# Reading a minibinder's interface with a MafI immunity protein

The target was a MafI family immunity protein from Sphingobacterium, possibly just one domain of it. Its site was a mostly helical surface where glutamates mingled with aromatic and aliphatic side chains. All structures here were predicted, and every shift in binding was a model's judgment of them, with nothing measured.

Target sequence: MDFEEVNRILFFTKKENIIINTLKSLLSNALLLGVKMECKLIVEEYIKYNEFGLAFEHIVYELGENDIRITNEFYFDLKKIADLMEINEDEYRPMLLKLIS

Starting binder, 75 residues: MEVEFELREVDGVLYAVARVPGPRGHYDAFRQFREEFGDEVRADEARQSRLFGDLYFVAPLNSDEPYDPREVLDA

Co-folded model of the target and the binder:
């Protein structure tokens, strides 16, 4: 394993850790807003198996399905991880803007 | 298992492939595929559509070797 390959592996590992920690933080905030414990268990399982997009999707889906009010601060925190994960804002903005109060 | 899947062979390895309409069915499909085919199931990495759309689940039947699920889907 050469230096360039080692650096590439370390970069991917650091990015994954950031995604994991940010998803866990977003989930924690969603729980405080009223998302159910079942959602927590599902999202944590997705994270365990590196299904980060499914984890993000499930949080957004549960907010919308249960009509959970969110804040502007929560929305922009969510957008930060979406941008990190290269998820287009158009995929979640229409659903979530309706929930801001 | 209730999730319908097909078999594809790529480079001598057999894979189960399922397309799951989302997002309501994604967790049930993920859980069922992982229970049936083990921990090498890949879904988000194989994503070919927008978030909240159809998702493809891919799993090798008897291999623990690294694989690219997009290559399986393109086969």
């Amino acid at each position: 394993m050469d230096f360039e390959e080692v650096n590439r592996i370390l970069f991917f590992t650091k990015k994954e850790n950031i995604i994991i920690n940010t998803l866990k933080s977003l989930l924690s905030n969603a729980l405080l807003l009223g998302v159910k414990m079942e959602c927590k268990l599902i999202v944590e399982e997705y994270i365990k198996y590196n299904e980060f997009g499914l984890a993000f999707e499930h949080i957004v889906y549960e907010l919308g399905e249960n009509d959970i009010r969110i804040t502007n601060e929560f929305y922009f925190d969510l957008k930060k991880i979406a941008d990190l994960m290269e998820i287009n804002e158009d995929e979640y903005r229409p659903m979530l803007l309706k929930l801001i109060s | 298992m209730e999730v319908e899947f097909e078999l594809r062979e790529v480079d001598g390895v057999l894979y189960a492939v399922a397309r799951v309409p989302g997002p309501r069915g994604h967790y049930d499909a993920f859980r069922q595929f992982r229970e049936e085919f083990g921990d090498e199931v890949r879904a988000d990495e194989a994503r070919q559509s927008r978030l909240f759309g159809d998702l493809y689940f891919v799993a090798p039947l008897n291999s623990d070797e690294p694989y690219d699920p997009r290559e399986v889907l393109d086969a």

Each round changed the reference, meaning the best design so far, and was compared against it.

## The fourth strand and its neighbors

Round 1 changed binder Leu55, which rested against target Leu54, to Phe. The design ranked lower. The ring still met Leu54, as binder Phe57 now did too, but binder Leu51 lost target Ile87. These small shifts did not clearly explain the drop.

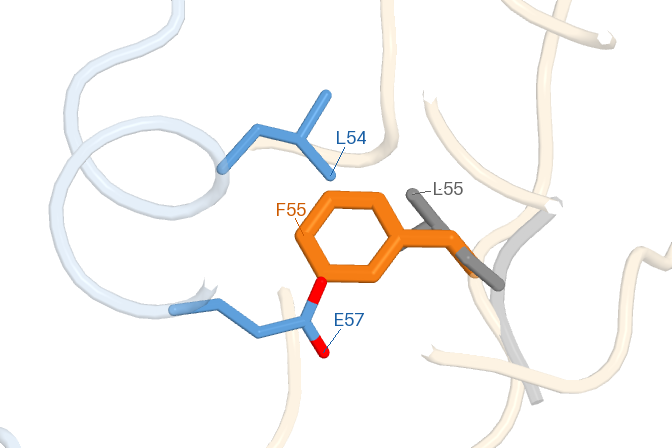
Binder Leu55 to Phe near target Leu54 and Glu57, with the old side chain gray, the new one orange and target residues blue. Dashes in these pictures mark polar contacts in a single prediction; a bond that most other predictions lack is treated as absent in the text.

Round 2 combined binder Tyr27 to Val, Arg34 to Met and Leu55 to Lys. Tyr27 had lain against target Ile42, Glu45 and Tyr46, hydrogen bonding to the latter two. Arg34 had held target Glu45 and Tyr49, and Leu55 had touched Leu54. Predicted binding was far worse. The model could not place the binder reliably, and no single change could be blamed.

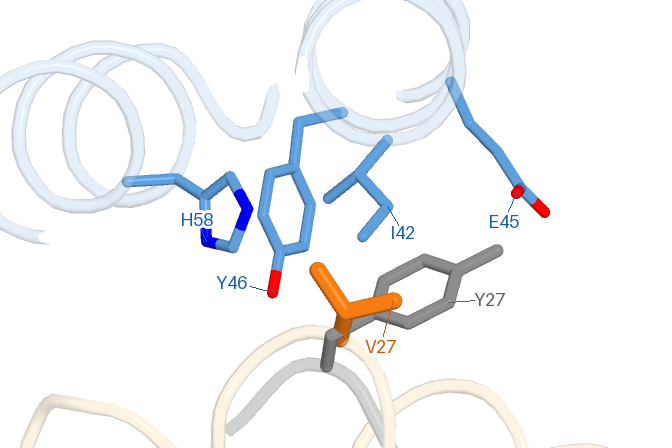
Binder Tyr27 to Val, overlaid on the reference pose, with target Ile42, Glu45, Tyr46 and His58.

In round 3, binder Glu45 went to Arg, Phe52 to Leu and Leu55 to Phe. The glutamate had grazed target Glu51, Phe52 had contacted Glu57 and Val60, and Leu55 had met Leu54. This variant ranked higher and became the reference, carrying all three changes forward.

Arg45 formed a salt bridge with target Glu91. Leu52 kept a backbone hydrogen bond to target Glu57 and reached Tyr61 and Met95, while Phe55 covered Gly53, Leu54 and Glu57. Swapping a negative charge for a positive one plausibly suited this acidic surface, though no change could take sole credit.

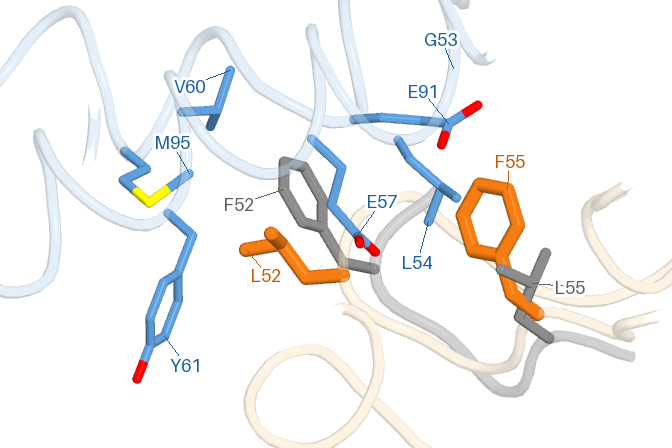
Binder Phe52 to Leu and Leu55 to Phe among target Gly53, Leu54, Glu57, Val60, Tyr61, Glu91 and Met95.

## The first helix and the loops

Round 4 changed binder Arg34 to Met. In this reference, the arginine leaned on target Tyr49 but no longer paired with target Glu45. The variant ranked far lower, and no dependable pose emerged. Methionine is long but uncharged, which suggested that arginine's charged, hydrogen-bonding tip mattered even without that salt bridge.

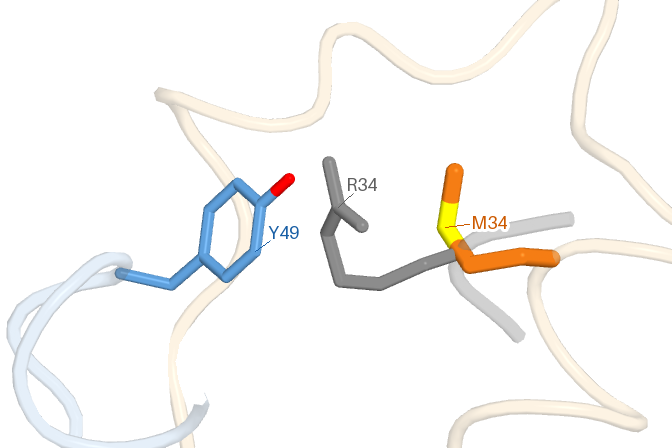
Binder Arg34 to Met, overlaid on the reference pose, beside target Tyr49.

Round 5 made three conservative changes to the binder: Arg24 to Lys, Tyr27 to Phe and Leu52 to Val. Arg24 had bonded to target Tyr61 and Glu65, Tyr27 to Glu45 and Tyr46, and Leu52 had touched Glu57, Tyr61 and Met95. The result was predicted to bind far worse. Its placement was uncertain, and the missing tyrosine hydroxyl was only one possible cause.

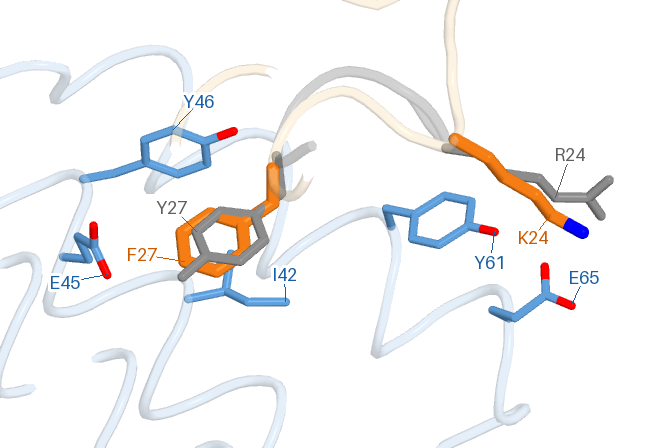
Binder Tyr27 to Phe and Arg24 to Lys with target Ile42, Glu45, Tyr46, Tyr61 and Glu65.

Round 6 took binder Arg34, still against target Tyr49, to Glu. The ranking fell a long way, and the model settled on no trustworthy arrangement. Repulsion from target Glu45 may have contributed, but since neutral methionine had also fared badly, losing the arginine was the simpler explanation.

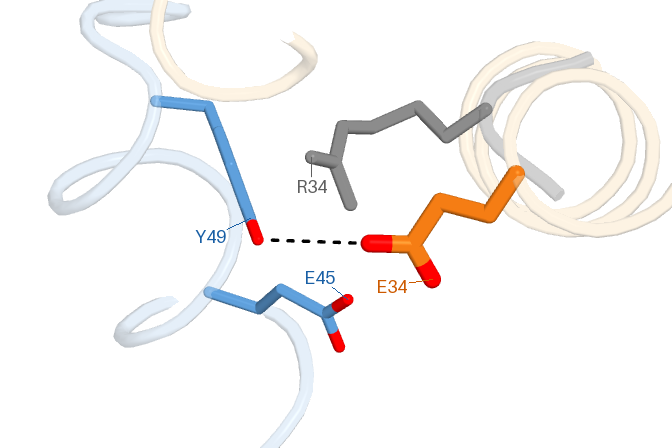
Binder Arg34 to Glu near target Glu45 and Tyr49.

## The middle of the site

Round 7 changed binder Phe55, then lying across target Gly53, Leu54 and Glu57, to Tyr. The design was predicted to bind better, and Tyr55 joined the reference. The new ring touched only Leu54, but binder Arg34 regained its salt bridge to target Glu45, and binder Asp39 returned to Tyr49. The hydroxyl had no evident partner, so the benefit may have come from a subtle reseating of the binder.

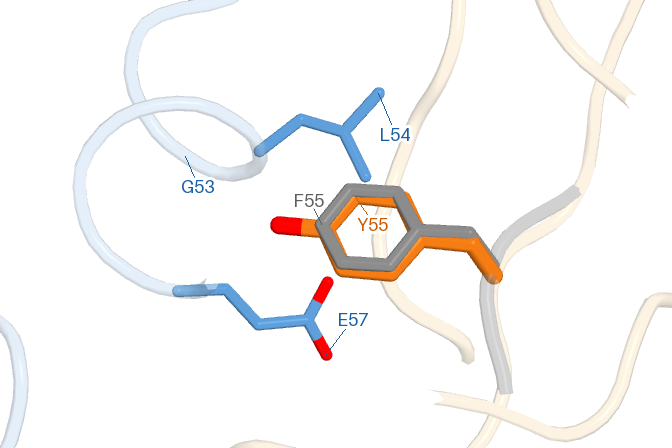
Binder Phe55 to Tyr beside target Gly53, Leu54 and Glu57.

Round 8 brought together binder Arg45 to Lys, Leu52 to Phe and Tyr55 to Trp. The old residues had contacted, in turn, target Glu91; Glu57, Tyr61 and Met95; and Leu54. The ranking hardly moved, so the reference stayed.

Lys45 bridged both target Glu57 and Glu91, Phe52 added Val60, and Trp55 hydrogen bonded to Glu57. Meanwhile, binder His26 lost its bond to Glu57, and binder Leu51 traded Phe56 and Val60 for Tyr92. Gains and losses perhaps cancelled.

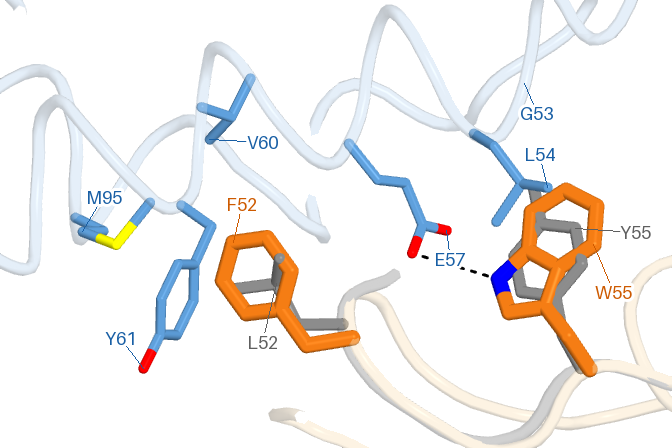
Binder Leu52 to Phe and Tyr55 to Trp with target Gly53, Leu54, Glu57, Val60, Tyr61 and Met95.

In round 9, binder Phe30, nestled among target Glu45, Tyr46, Tyr49 and Glu51, became Tyr. It ranked far below the reference. The ring kept only Tyr46 and Glu51, and binder His26 moved from target Leu54 and Glu57 to Tyr46 and His58. The pocket probably could not take a hydroxyl without displacing the helix.

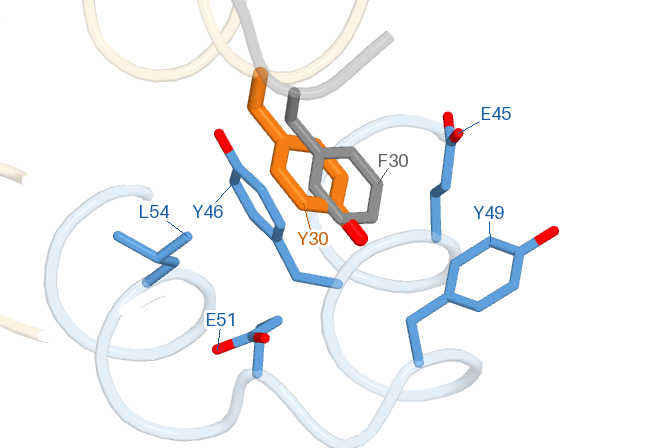
Binder Phe30 to Tyr with target Glu45, Tyr46, Tyr49, Glu51 and Leu54.

Round 10 changed binder Ala43 to Leu, Leu51 to Ile and Leu52 to Phe. Ala43's backbone had bonded to target Glu51. Leu51 had sat among target Phe56, Glu57, Val60 and Glu91, and Leu52 against Glu57, Tyr61 and Met95. Predicted binding worsened sharply, leaving the pose unresolved. Phe52 had been tolerated in other designs, so extra bulk at 43 or altered branching at 51 seemed likelier causes.

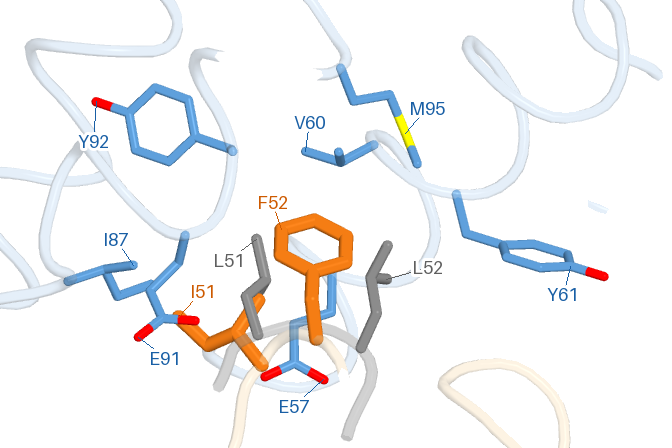
Binder Leu51 to Ile and Leu52 to Phe amid target Glu57, Val60, Tyr61, Ile87, Glu91, Tyr92 and Met95.

Round 11 replaced binder Tyr55, the partner of target Leu54, with Lys. The design ranked much lower and could not be docked with confidence. Despite the acidic surroundings, a flexible, charged chain was probably poor cover for a hydrophobic leucine.

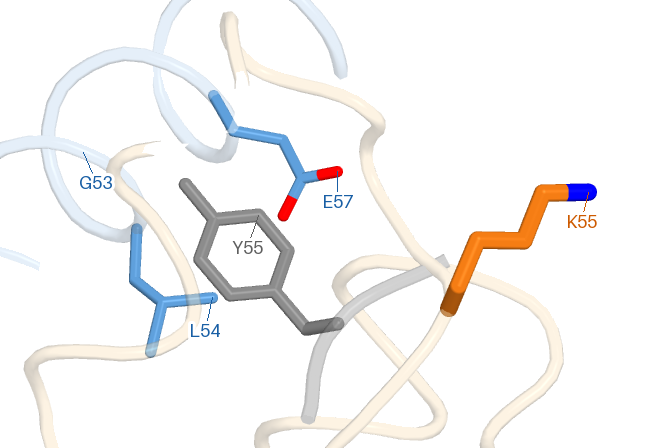
Binder Tyr55 to Lys, overlaid on the reference pose, with target Gly53, Leu54 and Glu57.

Round 12 changed binder His26 to Tyr. The histidine had touched target Leu54 and hydrogen bonded to Glu57. Predicted binding was about the same, and His26 was retained. Tyrosine kept the Leu54 contact but dropped the bond. Binder Arg45 picked up Glu57, while binder Arg34 lost its salt bridge. Either ring apparently served to cover Leu54.

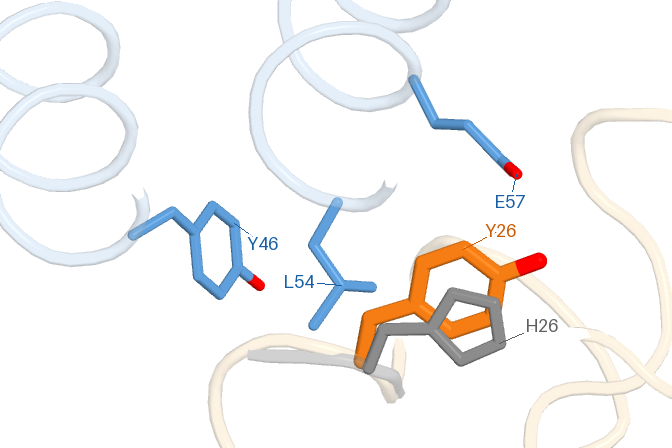
Binder His26 to Tyr near target Tyr46, Leu54 and Glu57.

## The third strand and the loop beyond it

In round 13, binder Ala43, whose backbone bonded to target Glu51, went to Lys. This ranked far lower. The binder adopted a different pose, in which Lys43 made no lasting contact. A long side chain likely obstructed the close approach that the backbone bond required.

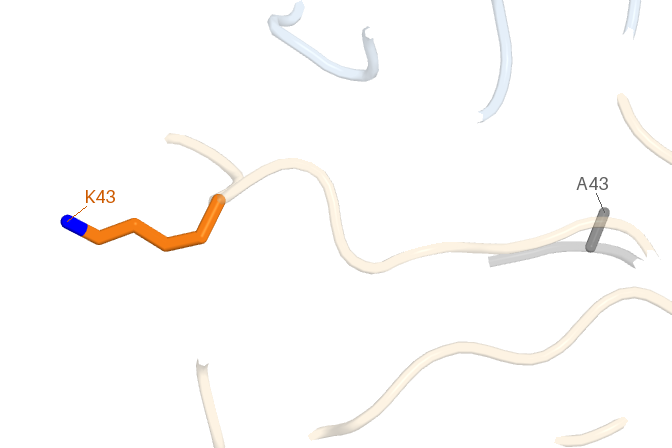
Binder Ala43 to Lys, with the old binder overlaid on the variant's pose and no target residue near enough to draw.

Round 14 changed binder Leu51 to Asn. The leucine had fitted against target Phe56, Glu57, Val60 and Glu91, with a backbone bond to the last. The model expected weaker binding. Asn51 found no stable partner, and neighboring Leu52 lost its hold on target Glu57 and Tyr61. A polar amide seemed ill suited to this partly hydrophobic patch.

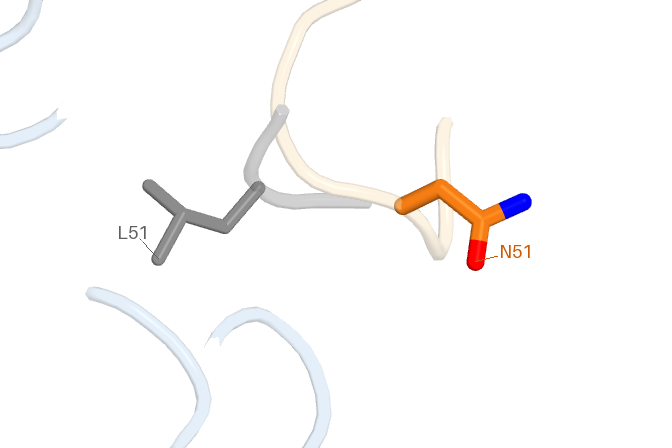
Binder Leu51 to Asn, with the old binder overlaid on the variant's pose and no target residue within drawing range.

## Around the target's tyrosines

Round 15 combined binder Tyr27 to Leu, Phe30 to Ala and Val41 to Ile. The two rings had covered target Ile42, Glu45, Tyr46, Tyr49 and Glu51 between them, while Val41 only brushed Glu51. The variant came out far lower, without a credible pose. Removing both rings probably stripped away much of the helix's packing, though the changes were not separated.

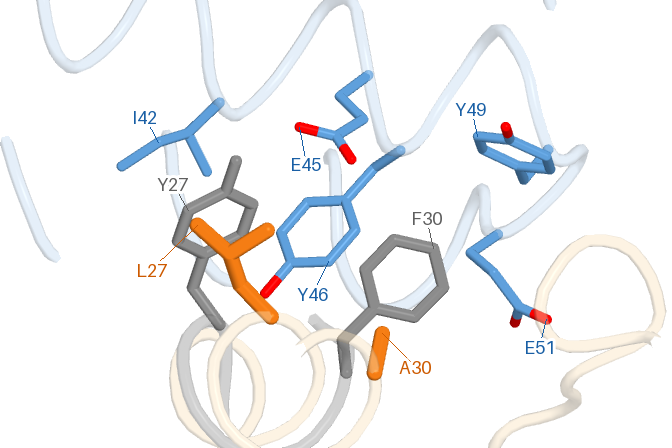
Binder Tyr27 to Leu and Phe30 to Ala, overlaid on the reference pose, with target Ile42, Glu45, Tyr46, Tyr49 and Glu51.

Round 16 changed binder Pro23 to Glu, Tyr27 to Phe and Arg42 to Gln. Pro23 had touched target Tyr61, Tyr27 had bonded to Glu45 and Tyr46, and Arg42 had paired with Glu51. The design was predicted to bind much worse, and its position was left in doubt. Making the binder more negative against an acidic site may have hurt, as may losing the hydroxyl.

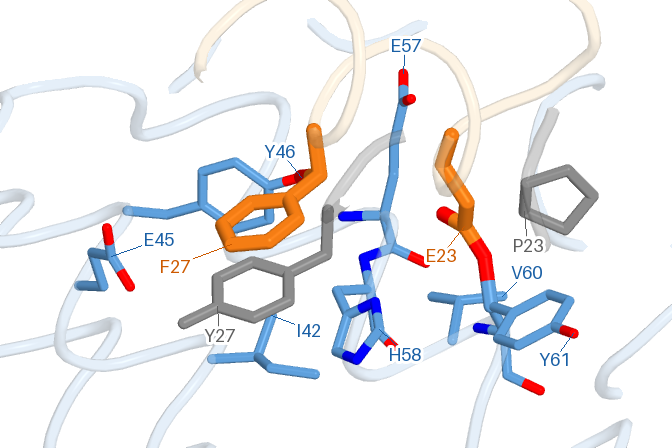
Binder Tyr27 to Phe and Pro23 to Glu with target Ile42, Glu45, Tyr46, Glu57, His58, Val60 and Tyr61.

Round 17 took binder Tyr27 to His, Leu52 to Gly and Tyr55 to Leu. These had engaged, respectively, target Ile42, Glu45 and Tyr46; Glu57, Tyr61 and Met95; and Leu54. The ranking dropped steeply. His27 still bonded to target Glu45, but the pose shifted, Gly52 held nothing steadily, and Leu55 landed on Tyr61. Three smaller side chains may have left too little to keep the binder seated.

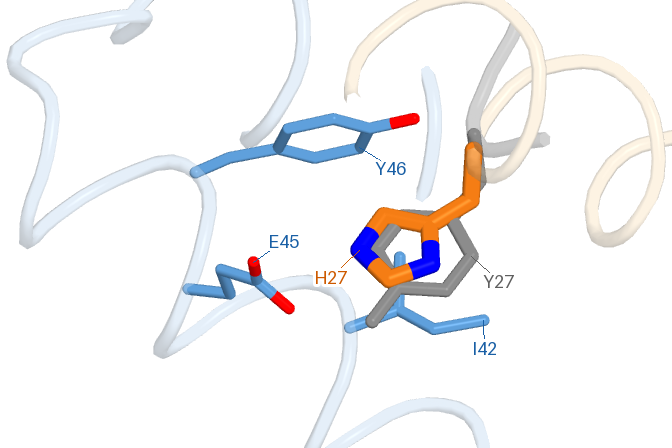
Binder Tyr27 to His beside target Ile42, Glu45 and Tyr46.

Round 18 changed binder Arg24 to Trp. The arginine had lain along target Tyr61, hydrogen bonding to it and forming a salt bridge with Glu65. The variant ranked lower. Tryptophan merely skimmed Tyr61, so its bulk apparently could not replace those polar interactions.

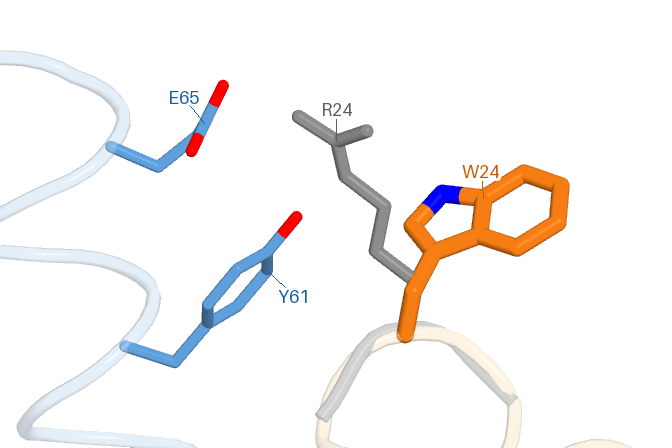
Binder Arg24 to Trp near target Tyr61 and Glu65.

## What the target wants

The best design was the reference from round 7, which ranked far above the start and had a confidently predicted interface. It differed by binder Glu45 to Arg, Phe52 to Leu and Leu55 to Tyr.

Final binder: MEVEFELREVDGVLYAVARVPGPRGHYDAFRQFREEFGDEVRADRARQSRLLGDYYFVAPLNSDEPYDPREVLDA

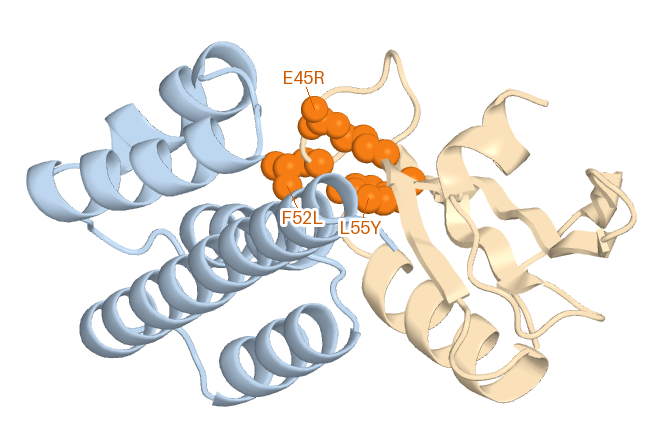
The final complex, with the target pale blue, the binder pale orange and side chains that differ from the start as orange spheres.

The predictions favored a hydrophobic and aromatic center edged with positive charge. On the binder's helix, that meant Phe30 among the target's tyrosines and Arg34 beside target Glu45 and Tyr49. Tyr27 also looked important, although it was never changed alone. Binder Arg24 suited target Tyr61 and Glu65, while Arg42 and Arg45 met Glu51 and Glu91, without being tested singly.

Target Leu54 was best covered by Tyr at binder position 55, with His or Tyr at 26. The binder's loop favored leucine at 51 and accommodated Leu or Phe at 52, while position 43 did best as a small alanine.

The predictions argued against replacing Arg24 or Arg34, adding a hydroxyl at 30, or making 51 polar. They also disfavored lysine at 43 or 55: even on this acidic target, positive charge appeared useful only where it had room and a partner.